A glutamate stands out in this site: it hydrogen-bonds to the backbone at the very start of the binder's chain. It belongs to our target, an RNA polymerase sigma-70 region 2 domain-containing protein from Planctomycetales.

Target sequence: MSDAPLIKQFLQYQADFMSYLMAITRNFDAAEEIFQNAAIVVMERSEADEPIRDFRAWSKEIVRRQALRHLRQETKVEWAQSLEPALMEQITRVFLEDTASETVAKQESIALRHCIRQASDENRRMLSLRYEQQASFAEIGKLLGRTDAAVQKSLSRLRKKLHECVRAKMRLVEMSG

Starting minibinder, 76 residues: MKIFLYYVNFVLRMFYNQLKAHKADDDDDDDDDDIYEEALKELREILEAVFGDGDFLKDLAEFAIDIVKDRIEEEQ

Modelled complex:
């Protein structure tokens, strides 16, 4: 049995915590700031000599509270495009309470990461342009020296390859697990 | 690619949550395609509310759902 420090346990949930924080802030820099603040709380707690009964629930509550603190500190931005309270509550409830979706999404996200690492440099660039930089097919075509239609076809083939790769990796996880 | 993977993780979590909710409500429903379509409809509404009405976000949602679709069907 590994006696991992609290911060190492916390970092194992980074993808799920960041996914939640990005959904409610809609700002990667804000989400990173909140995540780092939550990590500081976890590190300070590791200096205490009191055991933690349920680390997963405890750490999620820290993340939730740090997110709420951050959102309150932005009250002077009167419009900040905050999510409707009911939607924020729904997203937060899923984050705190739906362990089944957390487990499956984590497994599939890990598989997808590995599959993206196996893709060509050009395919990874195309994914980044499309999904992280929000480029249109025409803009991607201009950058890569291809037509809009060729980019659309390339992205369609890439999605199919990633789908097949993730499916194969998930079958291997199920066999070993 | 971290940002992309965080978006996909969020979409997957919300989709599985919606799908689970519909399965719990439907007794003796042999047509899982209807459950799927309702979960997809609700997911798209959530994503539109969170991320706005953009073509790349619709592509992202469809991509993430395609990743898991065959697995969900195999488990049913």

The glutamate is the target's Glu132. The binder's first and third helices make most of the contacts, with a few from the second. Every replacement is made in the binder, and each mutant is compared with the baseline, the best design up to that point. All structures and binding outcomes here are computer predictions, not measurements.

## Mutant 1: positions 6 and 46

From what the model says, phenylalanine in place of Tyr6, with valine in place of Ile46, likely leaves binding unchanged. The new ring still rests against the target's Ala15, Met18, Met22 and Phe28, and valine still reaches its Leu87. The tyrosine hydroxyl seems dispensable in this nonpolar patch. The starting design remains the baseline.

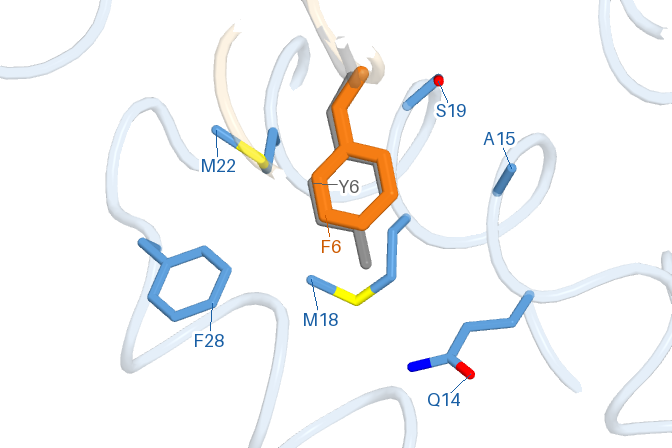
Phenylalanine in place of Tyr6 near the target's Met18, Met22 and Phe28, with the old side chain gray, the new one orange and target residues blue. In every panel, a dashed line is a polar contact in that particular model; the text goes by what most predictions agree on, which may be fewer bonds.

## Mutant 2: positions 10 and 75

With arginine in place of Phe10 and aspartate in place of Glu75, predicted binding is far weaker. Phe10 lies against the target's Ala23 and Ile91. Arginine instead forms a salt bridge with the target's Asp16, the binder shifts, and its Tyr6 loses the target's Met22 and Phe28. Asp75 makes no lasting contact. Disturbed nonpolar packing is the likelier cause, though the replacements are not tested separately.

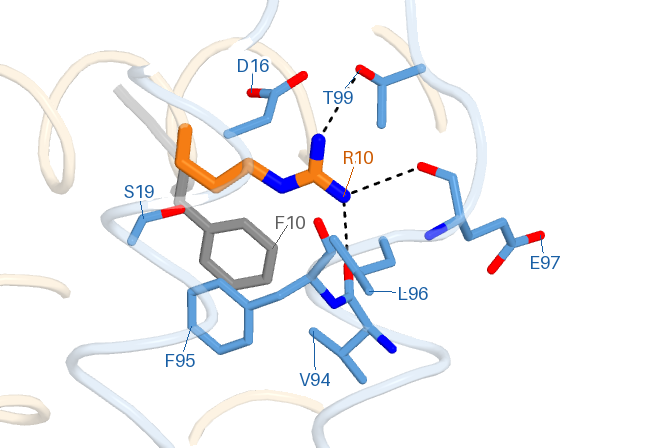
Arginine in place of Phe10 near the target's Asp16, Ser19 and Phe95, with the old binder superimposed on the new pose.

## Mutant 3: position 6

Arginine in place of Tyr6 is predicted to make the binder bind far worse. The model finds no reliable placement, so there are no new contacts to read. Presumably the target's Met18, Met22 and Phe28 accept either aromatic ring but cannot compensate for burying a charge.

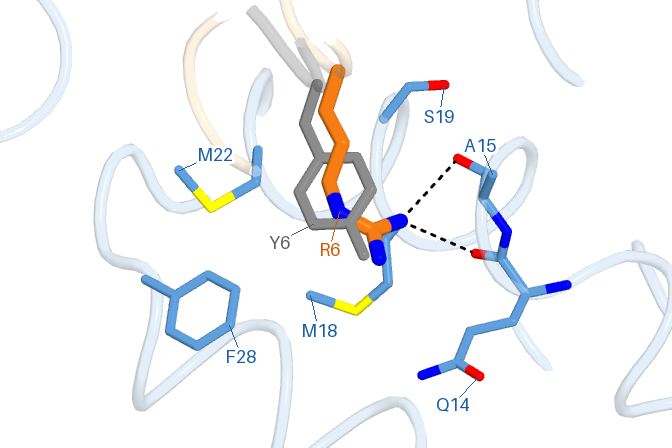
Arginine in place of Tyr6, with the target's Ala15, Met18, Met22 and Phe28.

## Mutant 4: positions 12 and 50

With asparagine in place of Leu12 and serine in place of Val50, the binder may well bind far less avidly, according to the prediction. Leu12 contacts the target's Ala105, while Val50 sits against its Ala23, Arg26 and Leu83 and makes a backbone hydrogen bond to Arg26. Both polar substitutes only graze the target. Either loss of hydrophobic contact could be responsible.

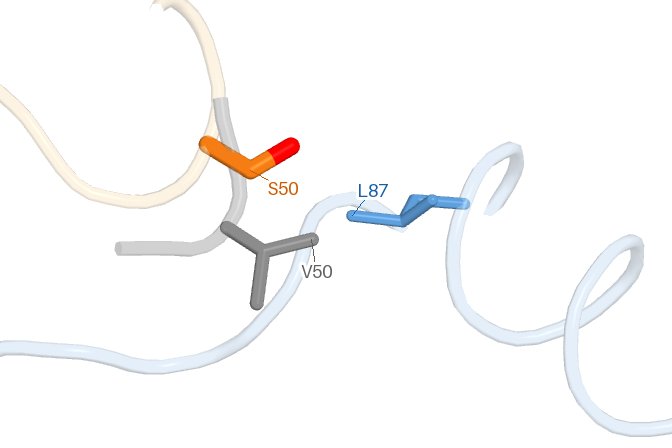
Serine in place of Val50 near the target's Leu87, with the old binder superimposed on the new pose.

## Mutant 5: positions 10 and 66

The likely effect of tyrosine in place of Phe10 and serine in place of Asp66 is that predicted binding weakens. Ser66 keeps the backbone hydrogen bond to the target's His163. Tyr10 keeps the target's Ala23 but trades Ile91 for Ser19. As with arginine, a polar group at position 10 accompanies the loss of Ile91, which suggests, without proving, that this spot prefers pure hydrocarbon.

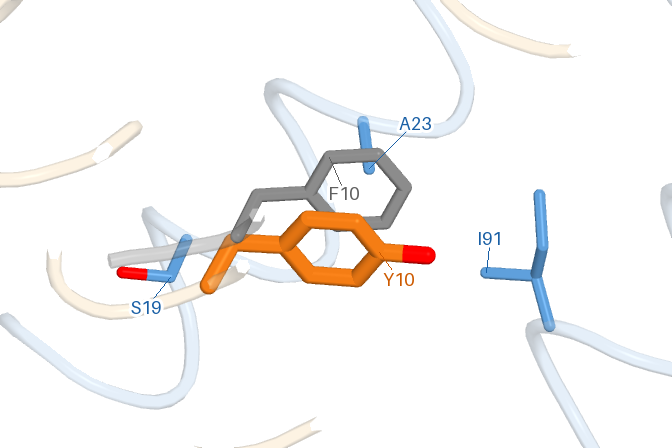
Tyrosine in place of Phe10, with the target's Ser19, Ala23 and Ile91.

## Mutant 6: position 9

From what the model says, histidine in place of Asn9 likely enhances binding. Asparagine hydrogen-bonds to the target's Asp16, Ser19 and Ser109. Histidine keeps the bonds to Asp16 and Ser109 and lays its ring against Asp16, Ser19 and Ala105. It probably fills the space better while still satisfying polar partners. This mutant becomes the baseline.

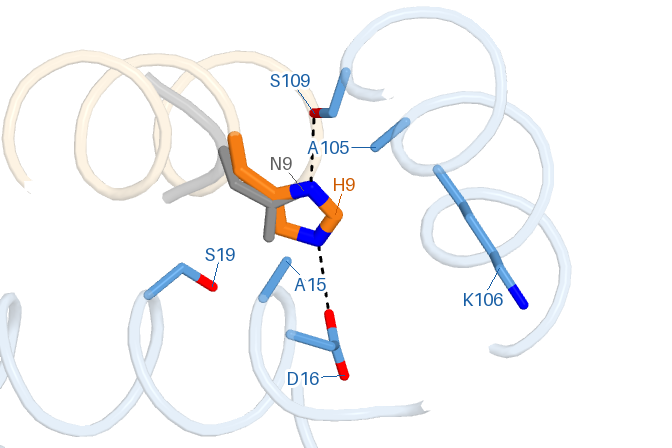
Histidine in place of Asn9 among the target's Asp16, Ser19, Ala105 and Ser109.

## Mutant 7: positions 9 and 56

With tyrosine in place of His9 and glutamate in place of Phe56, computed binding is weaker than for the baseline. Tyrosine occupies much the same site but loses the hydrogen bonds to the target's Asp16 and Ser109. Glu56 retains phenylalanine's neighbors, the target's Arg130, Tyr131 and Gln134. The lost bonds are a plausible cause, although Glu56 may contribute. His9 stays.

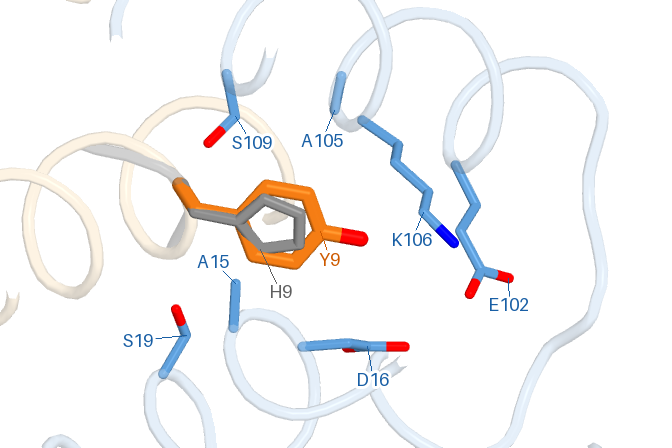
Tyrosine in place of His9 among the target's Asp16, Ser19, Lys106 and Ser109.

## Mutant 8: positions 7 and 59

Aspartate in place of Tyr7, together with glutamate in place of Asp59, is predicted to make the binder bind better. Position 7 gives up most of its contact with the target's Met22. Glu59 preserves the salt bridges to the target's Arg130 and Arg159 and adds a hydrogen bond to its Tyr131. The longer acid may reach these partners more comfortably, but we cannot divide the credit. Both replacements join His9 in the baseline.

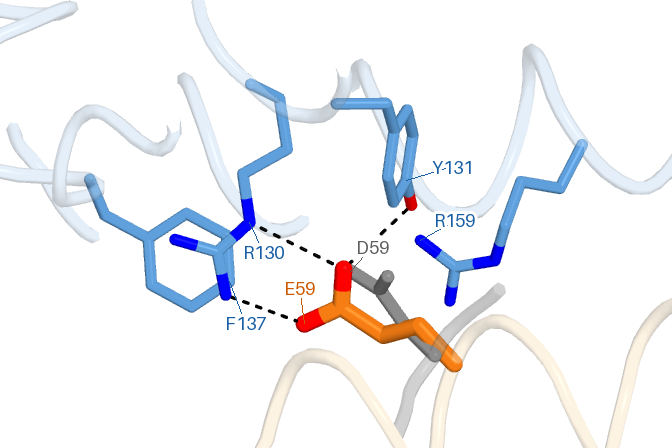
Glutamate in place of Asp59, with the target's Arg130, Tyr131 and Arg159.

## Mutant 9: position 63

With leucine in place of Phe63, the modelled binder may well bind just as before. Leucine loses the target's Arg159 but still meets its Leu112, Leu162 and His163. Hydrophobic bulk appears sufficient here, even without a ring. The baseline keeps phenylalanine.

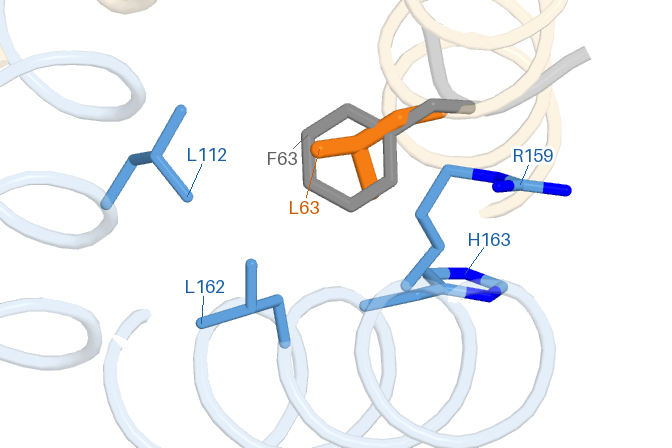
Leucine in place of Phe63 beside the target's Leu112, Arg159, Leu162 and His163.

## Mutant 10: position 59

The expected effect of tyrosine in place of Glu59 is that binding gets far weaker. No trustworthy bound arrangement emerges. Aspartate and glutamate both pair with the target's Arg130 and Arg159, which a bulky neutral ring cannot do, so negative charge probably matters here.

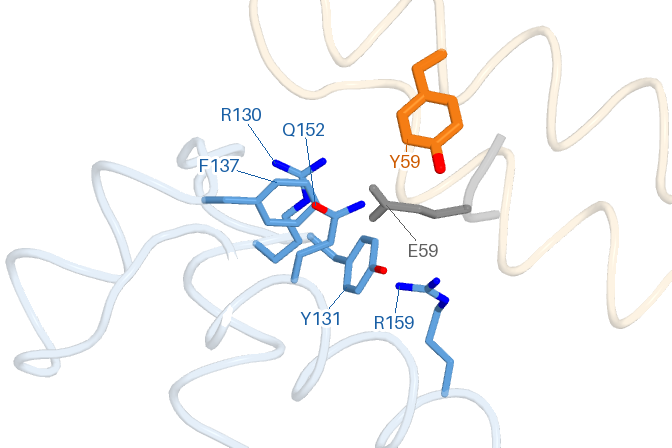
Tyrosine in place of Glu59, superimposed on the earlier pose, with the target's Arg130, Tyr131 and Arg159.

## Mutant 11: positions 1 and 63

From what the model says, asparagine in place of Met1, with tyrosine in place of Phe63, likely diminishes binding. Methionine nestles among the target's Ile116, Arg124, Leu127 and Ser128, whereas the shorter, polar asparagine scarcely reaches the target. Tyr63 keeps phenylalanine's contacts, though the binder's Asp66 loses its backbone bond to the target's His163. The vacated methionine site is a reasonable suspect, but either replacement could matter.

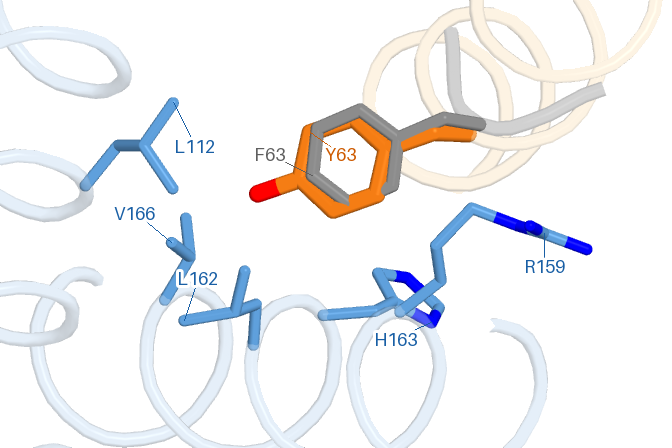
Tyrosine in place of Phe63 beside the target's Leu112, Arg159, Leu162 and His163.

## Mutant 12: position 9

With lysine in place of His9, predicted binding is far weaker than for the baseline. We might expect a salt bridge with the target's Asp16. Instead the binder shifts, and lysine contacts the target's Phe95 and the backbone of its Asp98, abandoning Asp16 and Ser109. The site seems to favor a compact hydrogen-bonding group over a long charged one.

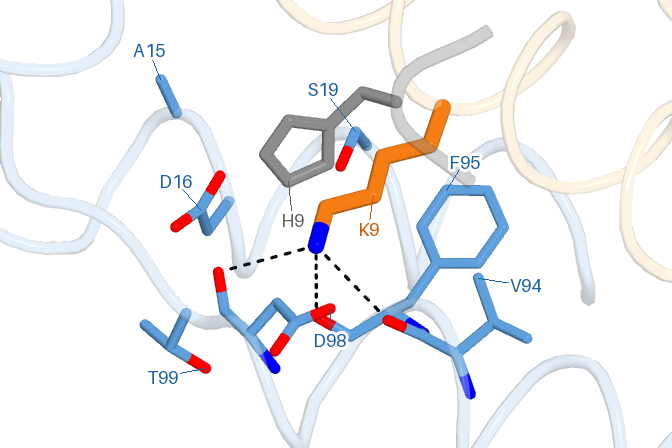
Lysine in place of His9, with the target's Asp16, Phe95 and Asp98.

## Mutant 13: position 66

Alanine in place of Asp66 makes no real difference to predicted binding. Both residues touch the target's His163 and hydrogen-bond to it through backbone, which likely explains why the carboxylate is expendable. The baseline is unchanged.

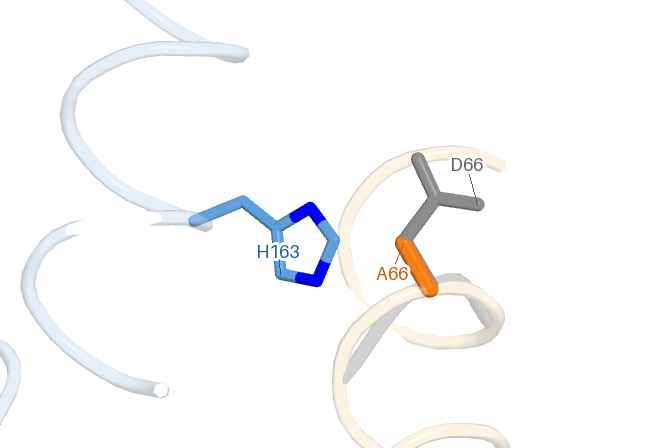
Alanine in place of Asp66 next to the target's His163.

## Mutant 14: position 49

With lysine in place of Ala49, the binder may well bind as it did before, by the model's estimate. Alanine only brushes the target's Leu83 and Leu87, while lysine reaches far enough to lie against Leu87. This added contact brings no evident gain, and alanine stays.

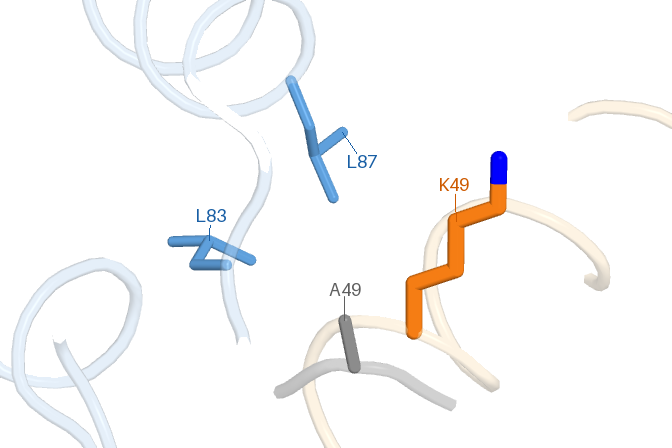
Lysine in place of Ala49 near the target's Leu83 and Leu87.

## Mutant 15: position 56

The likely effect of tyrosine in place of Phe56 is that computed binding gets neither stronger nor weaker. The ring exchanges the target's Arg130 and Gln134 for its Tyr131, apparently an even trade. The baseline retains phenylalanine.

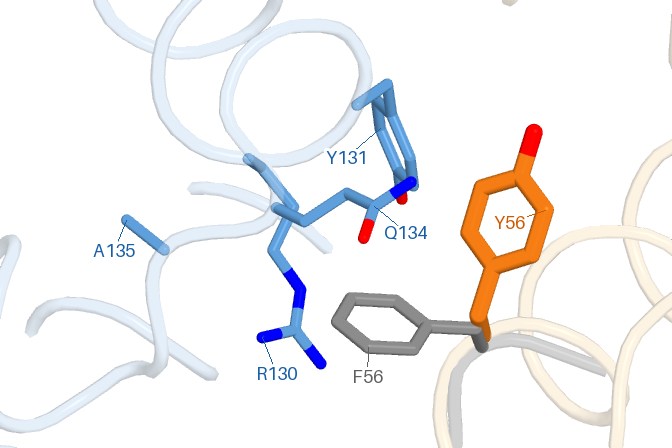
Tyrosine in place of Phe56, with the target's Arg130, Tyr131 and Gln134.

## Mutant 16: position 18

From what the model says, arginine in place of Gln18 likely has no effect on binding. Each side chain only skims the target's Gln90, so the added charge probably has little to act on. Glutamine stays.

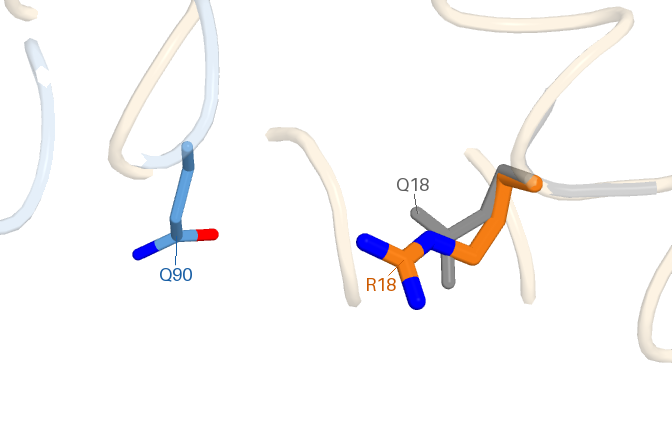
Arginine in place of Gln18 near the target's Gln90.

## What the target asks of a binder

The best design is mutant 8, carrying Asp7, His9 and Glu59, and it is predicted to bind far better than the starting design.

Its sequence: MKIFLYDVHFVLRMFYNQLKAHKADDDDDDDDDDIYEEALKELREILEAVFGDGDFLKELAEFAIDIVKDRIEEEQ

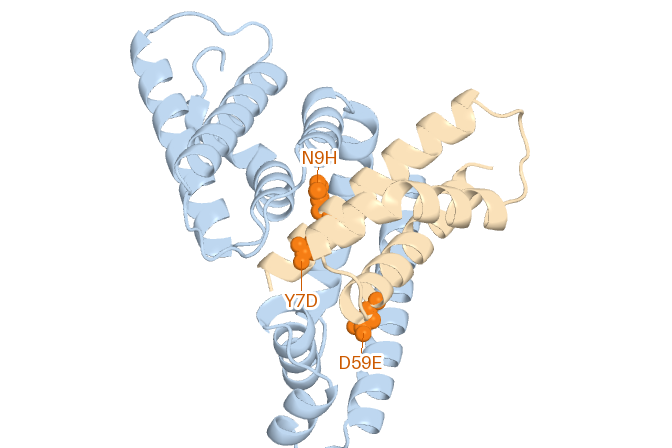
The final complex, with the target pale blue, the binder pale orange and side chains that differ from the start as orange spheres.

The predictions favor histidine at binder position 9, bonded to the target's Asp16 and Ser109, and an acid at 59, between its Arg130 and Arg159; glutamate there also reaches the target's Tyr131. They favor an aromatic ring at 6, against the target's Met18, Met22 and Phe28, and phenylalanine or leucine at 63. Met1, Phe10, Leu12 and Val50 look worth keeping nonpolar, although each is changed only alongside another position. Binder positions 18, 49 and 66 tolerate the single replacements tried, and 56 accepts either aromatic ring.

Other contacts persist but go untested: the binder's opening backbone with the target's Glu132, Arg13 with the target's Asp16, and Asp70 and Glu74 with the target's Arg167 and Arg171. Above all, the predictions argue against a long positive side chain at 6 or 9, and probably at 10, and against trading the acid at 59 for a neutral ring.